The target is a DUF4806 domain-containing protein from Clytia hemisphaerica.

Target sequence: KEGTQERPSSSKNKDQYPLSEAAFQRKMVKLLLDSKSEIRKNNRQHAENLYNRGAPAKCTTIEQLLQFEKKLDNQEEYNKLIDLFMTVGGKDLRLVIRRMLQLITTNEVLSCINWDGNGDKISFNKKLKNIFQALVACASQKFKTTQENVKTKLQLVLKDAPDREGGL

Starting binder: MTEEEAKEFFMKLLKKYAKEFEEGKISAEEAIENIFEVLKKKSKKDLKAVLKYLKKLSDEVEDEDVSFLLSLFILGVIYLINQ

This is the structural model for those sequences.
């Protein structure tokens, strides 16, 4: 006997709020994931234009990143970067630093950078000072931390870049 | 609006357009556009409450692609506030 009446997915109790806060958050995440899948099917440029109102174009080469860094000598451009970095969430400093960097550039580019410039890499310390200042400023608003600790976590993020998607 | 009201407002908005997307009535792009059309009609005070909720949500996202898209969505809300 087919007594297995599949419950229709209709929410039978409209008057009750059956989902926890985590369940609502998972629904938002699911919508964003479904939007990402649709973007992959329909050309990512359209979706980036919808979400990315005012963000800079993502730097896909080291030269673009260095040009972006130079633009940050302008206070208005620097303030835009602060606004962008302040959108980032995460439960620990290393994760937040990685996410901030991935808003402006790629793992391929990050793989060409370390703090001191050893091994024919570009020095973050010498060439990306405005970006580092922005990382420190934004991380300090979210975490009780020091500039030295931000540097330490940044070094780990850069070290791991070759192991992430698109890393060299 | 209060932070609790902003959460309820946004979740209701999200559920509405997510349902329309799941039913095939709109694309994912249209769902997001429709969400922003509703948001841009809200006061700056109300948008700031929504922004505060969205930032709390971003702290719990584990998927890196979703985190990236959520940051861009949050930036869009900041843009609306600053118009």
């Amino acid at each position: 006997k087919e007594g297995t009446q599949e419950r229709p997915s209709s929410s039978k109790n409209k008057d009750q709020y059956p989902l926890s806060e985590a369940a609502f958050q998972r629904k938002m995440v699911k919508l964003l994931l479904d939007s990402k899948s649709e973007i992959r099917k329909n050309n990512r440029q359209h979706a980036e234009n919808l979400y990315n109102r005012g963000a800079p174009a993502k730097c896909t080469t080291i030269e673009q990143l260095l040009q972006f860094e130079k633009k940050l000598d302008n206070q208005e451009e620097y303030n835009k970067l602060i606004d962008l970095f302040m959108t980032v969430g995460g439960k620990d400093l290393r994760l937040v630093i990685r996410r901030m960097l991935q808003l402006i550039t790629t793992n391929e580019v990050l793989s060409c950078i370390n703090w001191d410039g050893n091994g024919d890499k570009i020095s973050f310390n010498k060439k990306l000072k405005n970006i580092f200042q922005a990382l420190v400023a934004c991380a300090s608003q979210k975490f009780k931390t020091t500039q030295e600790n931000v540097k330490t976590k940044l070094q780990l993020v850069l070290k791991d870049a070759p192991d992430r998607e698109g890393g060299l | 609006m209060t932070e609790e009201e902003a959460k309820e407002f946004f979740m209701k908005l999200l559920k509405k357009y997510a349902k329309e997307f799941e039913e095939g009535k709109i694309s994912a792009e249209e769902a997001i556009e429709n969400i922003f059309e509703v948001l841009k009609k809200k006061s700056k005070k109300d948008l700031k409450a929504v922004l505060k909720y969205l930032k709390k949500l971003s702290d719990e996202v584990e998927d890196e692609d979703v985190s990236f898209l959520l940051s861009l969505f949050i930036l869009g809300v900041i843009y609306l506030i600053n118009q």

Every structure and binding effect described here was predicted by computation, not measured.

The first mutant combined K15->M, Y53->L, D63->L and D65->S in the binder and was predicted to bind more weakly than the starting design. In a shifted pose, M15 lay against the target's K27 instead of F24, L53 lost a marginal contact with target Q25, and L63 reached target V29. S65, neutral and short, gave up a salt bridge to target K36. No single substitution could be blamed.

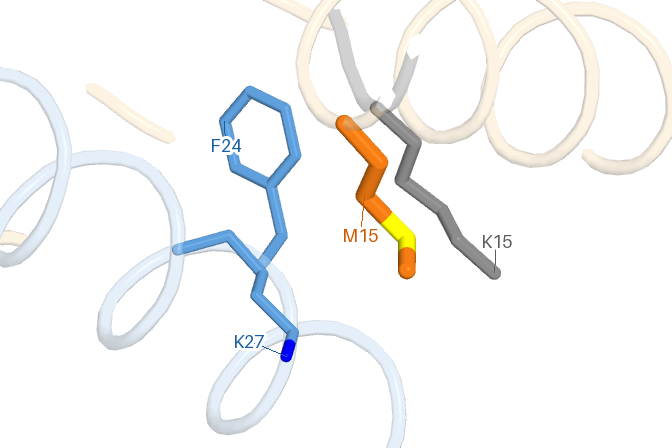
K15->M near target F24 and K27, with the old side chain in gray, the new one in orange and target residues in blue. The close-ups each come from a single predicted structure, whose polar contacts are dashed; the text follows the consensus of the predictions, so the two can differ.

E64->D with I78->M, both in helix 4, raised predicted affinity, and this mutant became the incumbent. The shorter acid kept the salt bridges to target R98 and R99, while position 78 still only grazed target T87. As the pose adjusted, binder E62 gained a backbone hydrogen bond to R99 and binder L69 met target L32, though binder I32 left target Y51. A closer fit around the arginines may have helped.

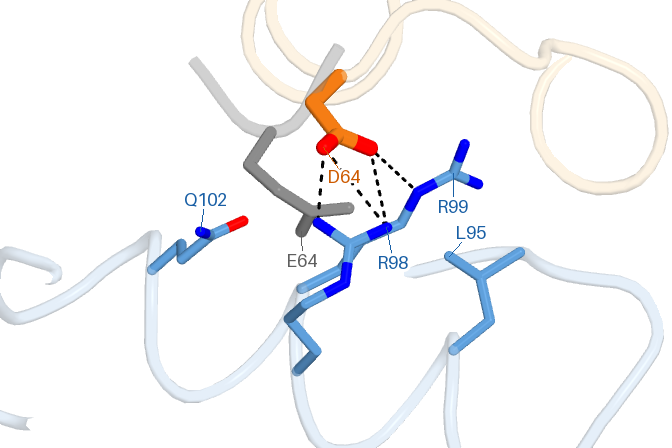
E64->D near target R98 and R99, with the old binder laid onto the new pose.

E22->P with I74->V was disfavored by the calculation. Proline removed helix 1's salt bridge to target K27 and only brushed target D34; it also lacks the amide hydrogen that helices rely on. V74 kept isoleucine's contact with target T87, making position 22 the likelier cause.

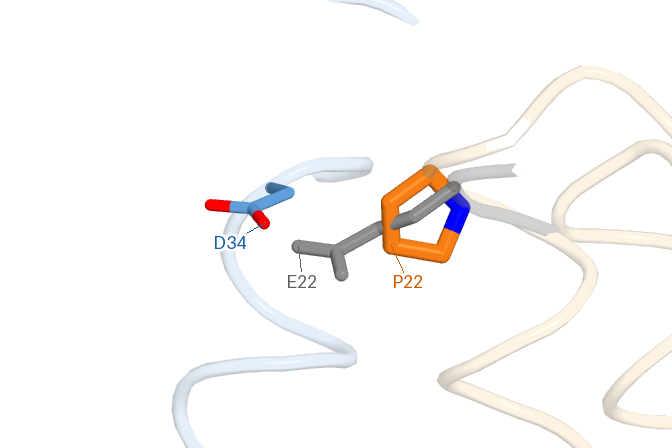
E22->P near target D34, with the old binder laid onto the new pose.

A mutant carrying L14->F, A28->S, S58->K and D64->E was predicted to bind far more weakly. In the incumbent, L14 rested on target M28, A28 on target S35, S58 hydrogen-bonded to the backbone of target G89, and D64 paired with target R98 and R99. The mutant could not be placed reliably, so its contacts offered no explanation.

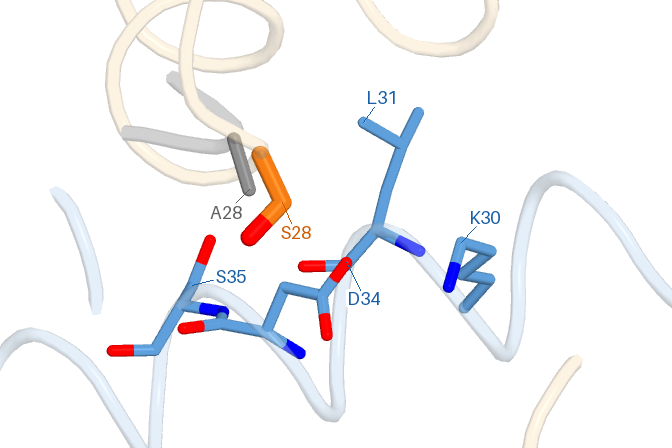
A28->S near target L31, D34 and S35, with the mutant laid onto the earlier pose.

Predicted affinity was much lower with E22->Q, A28->E, E33->R and D59->P. Uncharged Q22 lost the salt bridge to target K27. P59, in helix 3, traded a salt bridge to target K142 and a hydrogen bond to target G90 for a backbone bond with target K91. E28 hydrogen-bonded to target S35 and reached I39, the pose moved, and position 33 made no lasting contact either way. The lost charge pairs plausibly outweighed the gains.

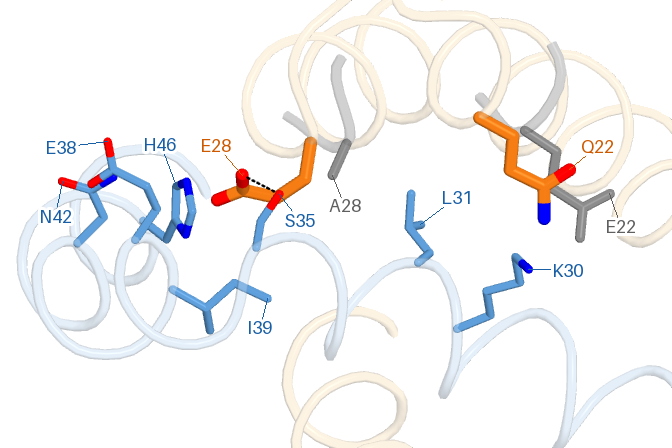
A28->E and E22->Q, with target residues including K30, S35 and I39.

K55->W, in helix 3, left predicted affinity essentially unchanged. Where lysine had skimmed target M86, tryptophan hydrogen-bonded to its backbone. The pose shifted, bringing binder F36 onto target Y51 but breaking the bond from binder S58 to target G89. These changes may have cancelled, and lysine stayed.

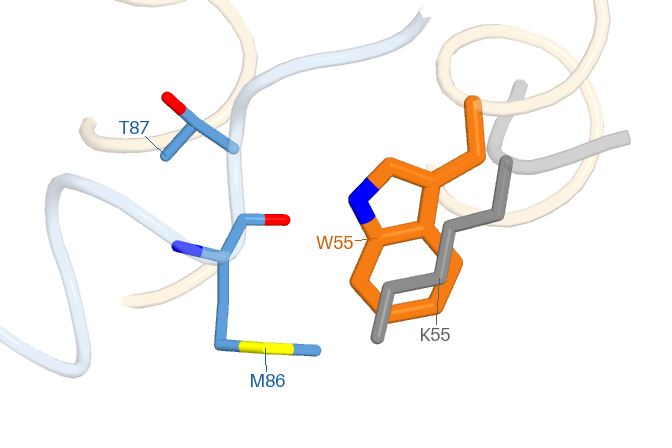
K55->W near target M86 and T87.

The calculation was indifferent to K7->E. Neither side chain held a stable target contact from this helix 1 position, which may explain why charge reversal was tolerated. Elsewhere, binder E29 gained a hydrogen bond to target N42 but approached the like-charged E38.

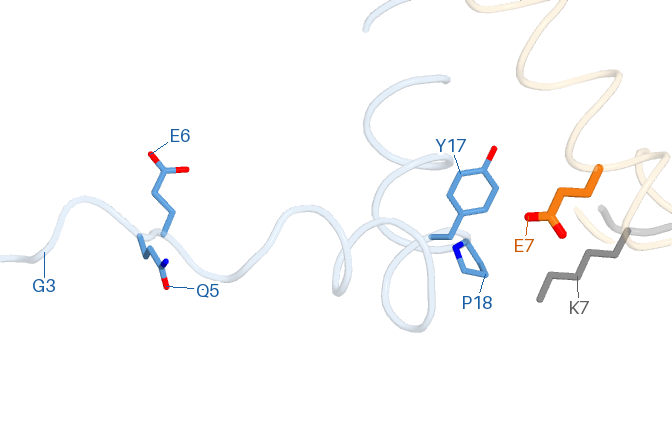
K7->E near target Q5, E6 and Y17.

E8->R was predicted to bind about as tightly as the incumbent. Neither residue engaged the target persistently, so the new positive charge apparently had no partner. It was not kept.

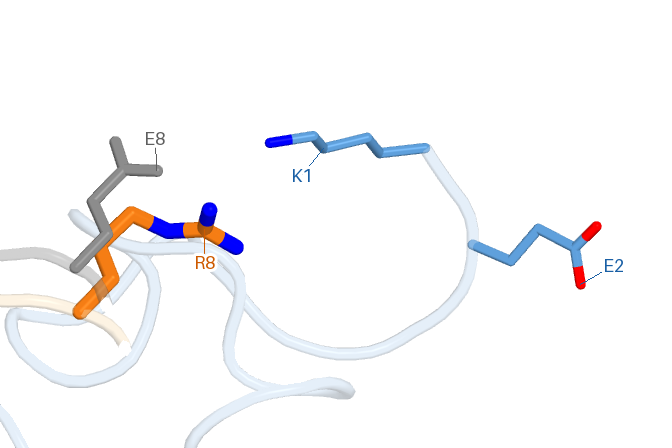
E8->R near target K1 and E2.

F21->T made no appreciable difference to predicted affinity. The helix 1 phenylalanine had covered target L31 and D34, whereas the small threonine only grazed L31 in a shifted pose. That packing seemed dispensable, although F21 remained in the incumbent.

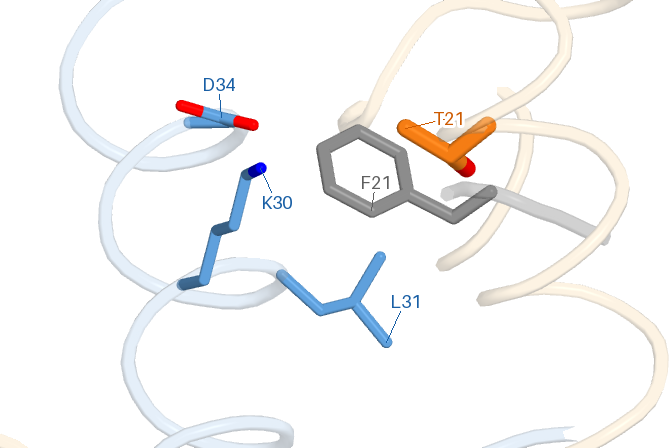
F21->T near target K30, L31 and D34.

Together, E4->V, A28->F, E62->D and S71->A lowered predicted affinity. Position 4 stayed clear of the target, and D62 preserved the backbone bond to target R99. F28, in helix 2, spread from target S35 onto L32 and I39, and the pose changed. A71 still touched target T87 but lacked serine's hydrogen-bonding hydroxyl. Either that loss or the bulk at 28 could have been responsible.

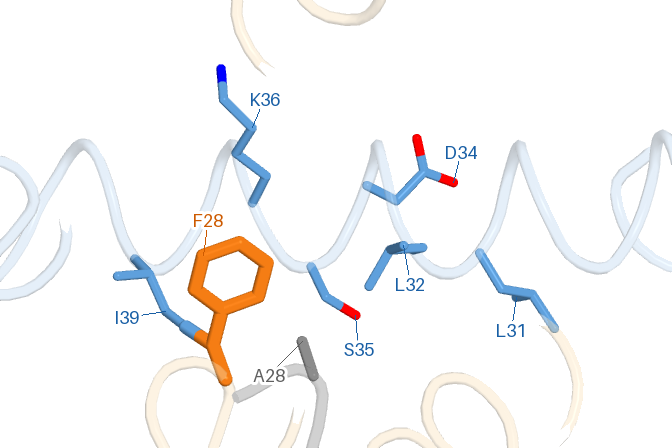
A28->F near target L32, S35 and I39.

E22->Y with L75->M was strongly disfavored by the calculation. Tyrosine leaned on target K30 instead of forming the salt bridge to K27. Methionine, in helix 4, retained leucine's contacts with target L84 and T87 and added A55. Suspicion fell on the lost charge pair, though the substitutions were not separated.

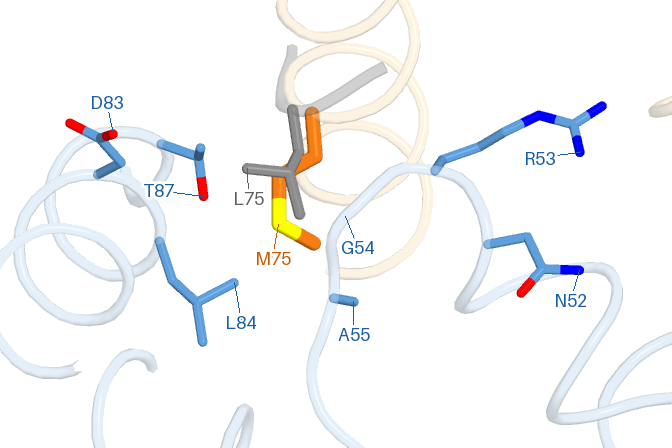
L75->M near target A55, L84 and T87.

L75->Y alone was predicted to bind more tightly and was carried forward. Tyrosine kept target L84 and T87 and extended to G54, A55 and D83. Binder S71 also settled against target L103, while binder S58 lost its bond to target G89. A broad ring with a polar tip probably suited this partly nonpolar, partly polar patch better than leucine.

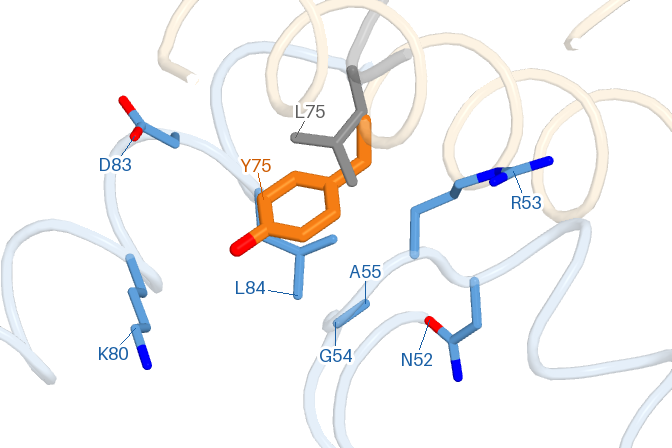
L75->Y near target G54, A55, D83 and L84.

With E33->M, in helix 2, predicted affinity was lower. Methionine maintained the contact with target L50 but could not replace glutamate's salt bridge to R53. Binder Y79 also lost touch with that arginine, and the return of the bond from binder S58 to target G89 apparently did not compensate.

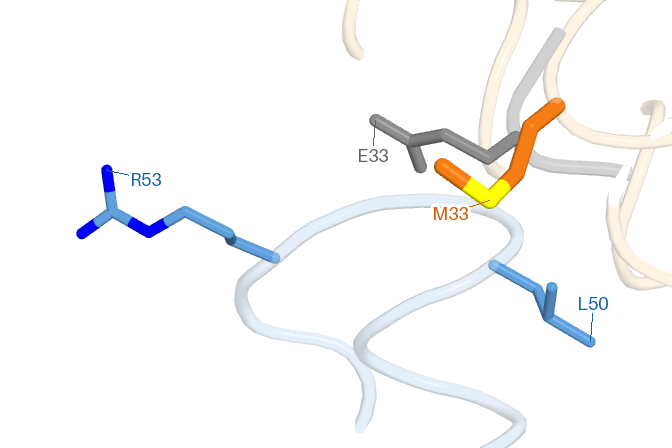
E33->M near target L50 and R53.

K55->Q was neither favored nor disfavored by the calculation. Glutamine, like lysine, made only glancing contact with target M86. Together with the tryptophan result, this suggested a permissive position at the edge of the interface.

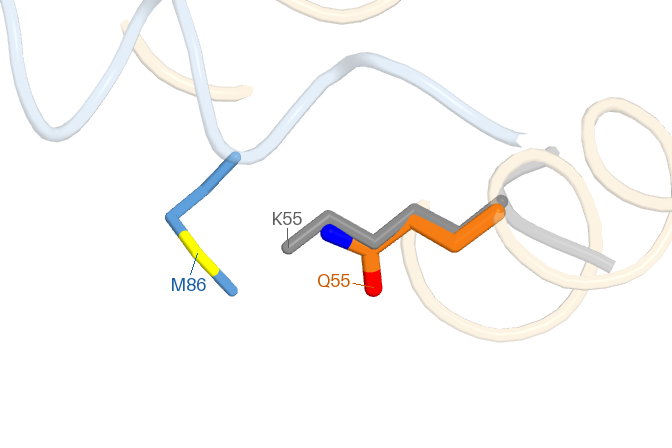
K55->Q near target M86.

K15->R with D65->Q gave much the same predicted affinity as the incumbent. Arginine reached target L19, where lysine had no regular partner. Q65 exchanged the salt bridge to target K36 for packing on L33. Either that bridge mattered little or the new contacts offset it, and neither substitution was retained.

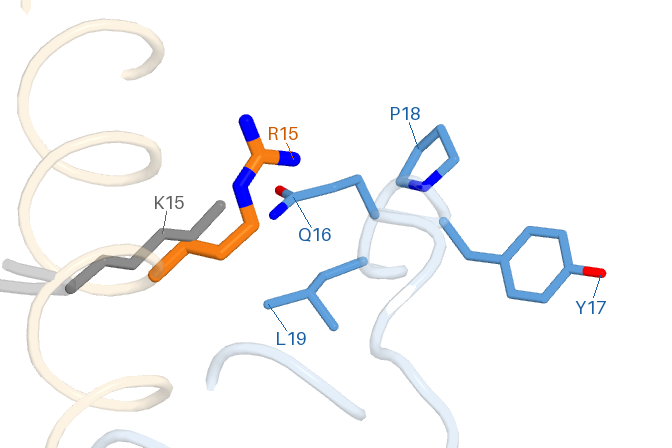
K15->R near target Y17, P18 and L19.

Combining L14->F, E33->I, L57->H and L69->Q also left predicted binding roughly level. F14 added target K27 and L31 to its contacts with F24 and M28. H57 left target F24 to hydrogen-bond with E21 and Q25, and Q69 swapped packing on target L32 and K36 for a hydrogen bond to Y51. I33 lost the salt bridge to target R53, a cost the other changes may have masked. The incumbent stood, but phenylalanine at 14 was evidently tolerable in this setting.

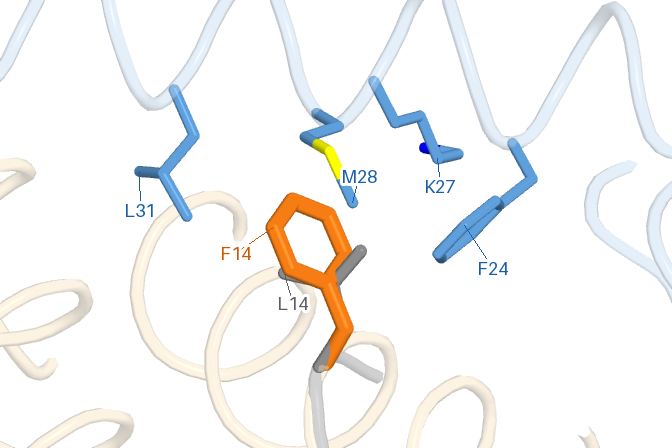
L14->F near target F24, K27, M28 and L31.

The mutant with L14->M, S67->A, F68->E and Y79->Q was favored by the calculation and replaced the incumbent. M14 still lay on target F24 and M28, and A67 on target R99. E68 gave up packing against target K58 and L103 to form a salt bridge with K58, while Q79 kept only slight contact with target R53. Binder E60 moved near the like-charged target E21. The new salt bridge was a plausible source of the gain, but was never tested alone.

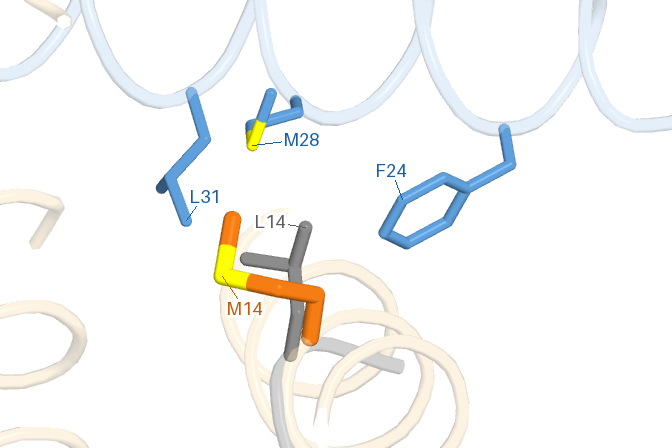
L14->M near target F24, M28 and L31.

This was the best design overall, carrying L14->M, E64->D, S67->A, F68->E, L75->Y, I78->M and Y79->Q. Its interface was modelled with confidence, and it was predicted to bind far more tightly than the start.

Final binder: MTEEEAKEFFMKLMKKYAKEFEEGKISAEEAIENIFEVLKKKSKKDLKAVLKYLKKLSDEVEDDDVAELLSLFIYGVMQLINQ

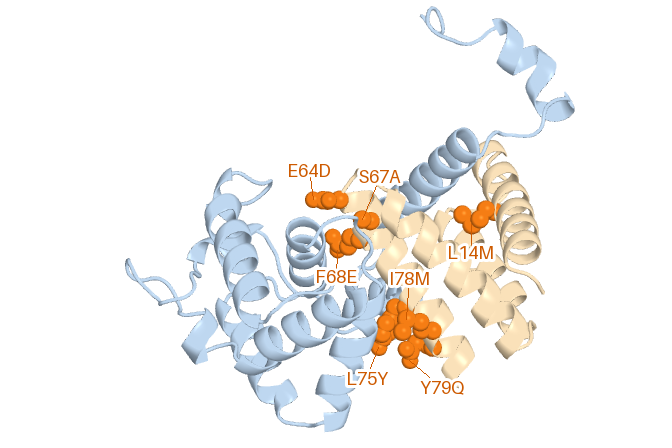
The final complex, with the target in pale blue, the binder in pale orange and side chains that differ from the start as orange spheres.

For this target, the predictions favored acidic binder residues facing its basic ones: D64 at R98 and R99, E68 at K58, D59 at K142 and E22 at K27. Nonpolar packing accompanied these pairs, with binder F10, M11 and M14 on the target's F24 and M28 patch, and binder V66 and L69 on target V29, L32 and L33. Tyrosine at binder position 75, against target G54, A55, D83, L84 and T87, was the only gain traced to a single substitution. Nearby, binder S71 supplied a small hydrogen-bonding side chain for target T87.

The calculations argued against replacing binder E22 or A28, since every mutant that did so was disfavored, although always alongside other substitutions. They also disfavored removing the acid at binder position 33 on its own while it paired with target R53. Binder positions 7, 8, 21 and 55 accepted the substitutions tried, with no predicted gain.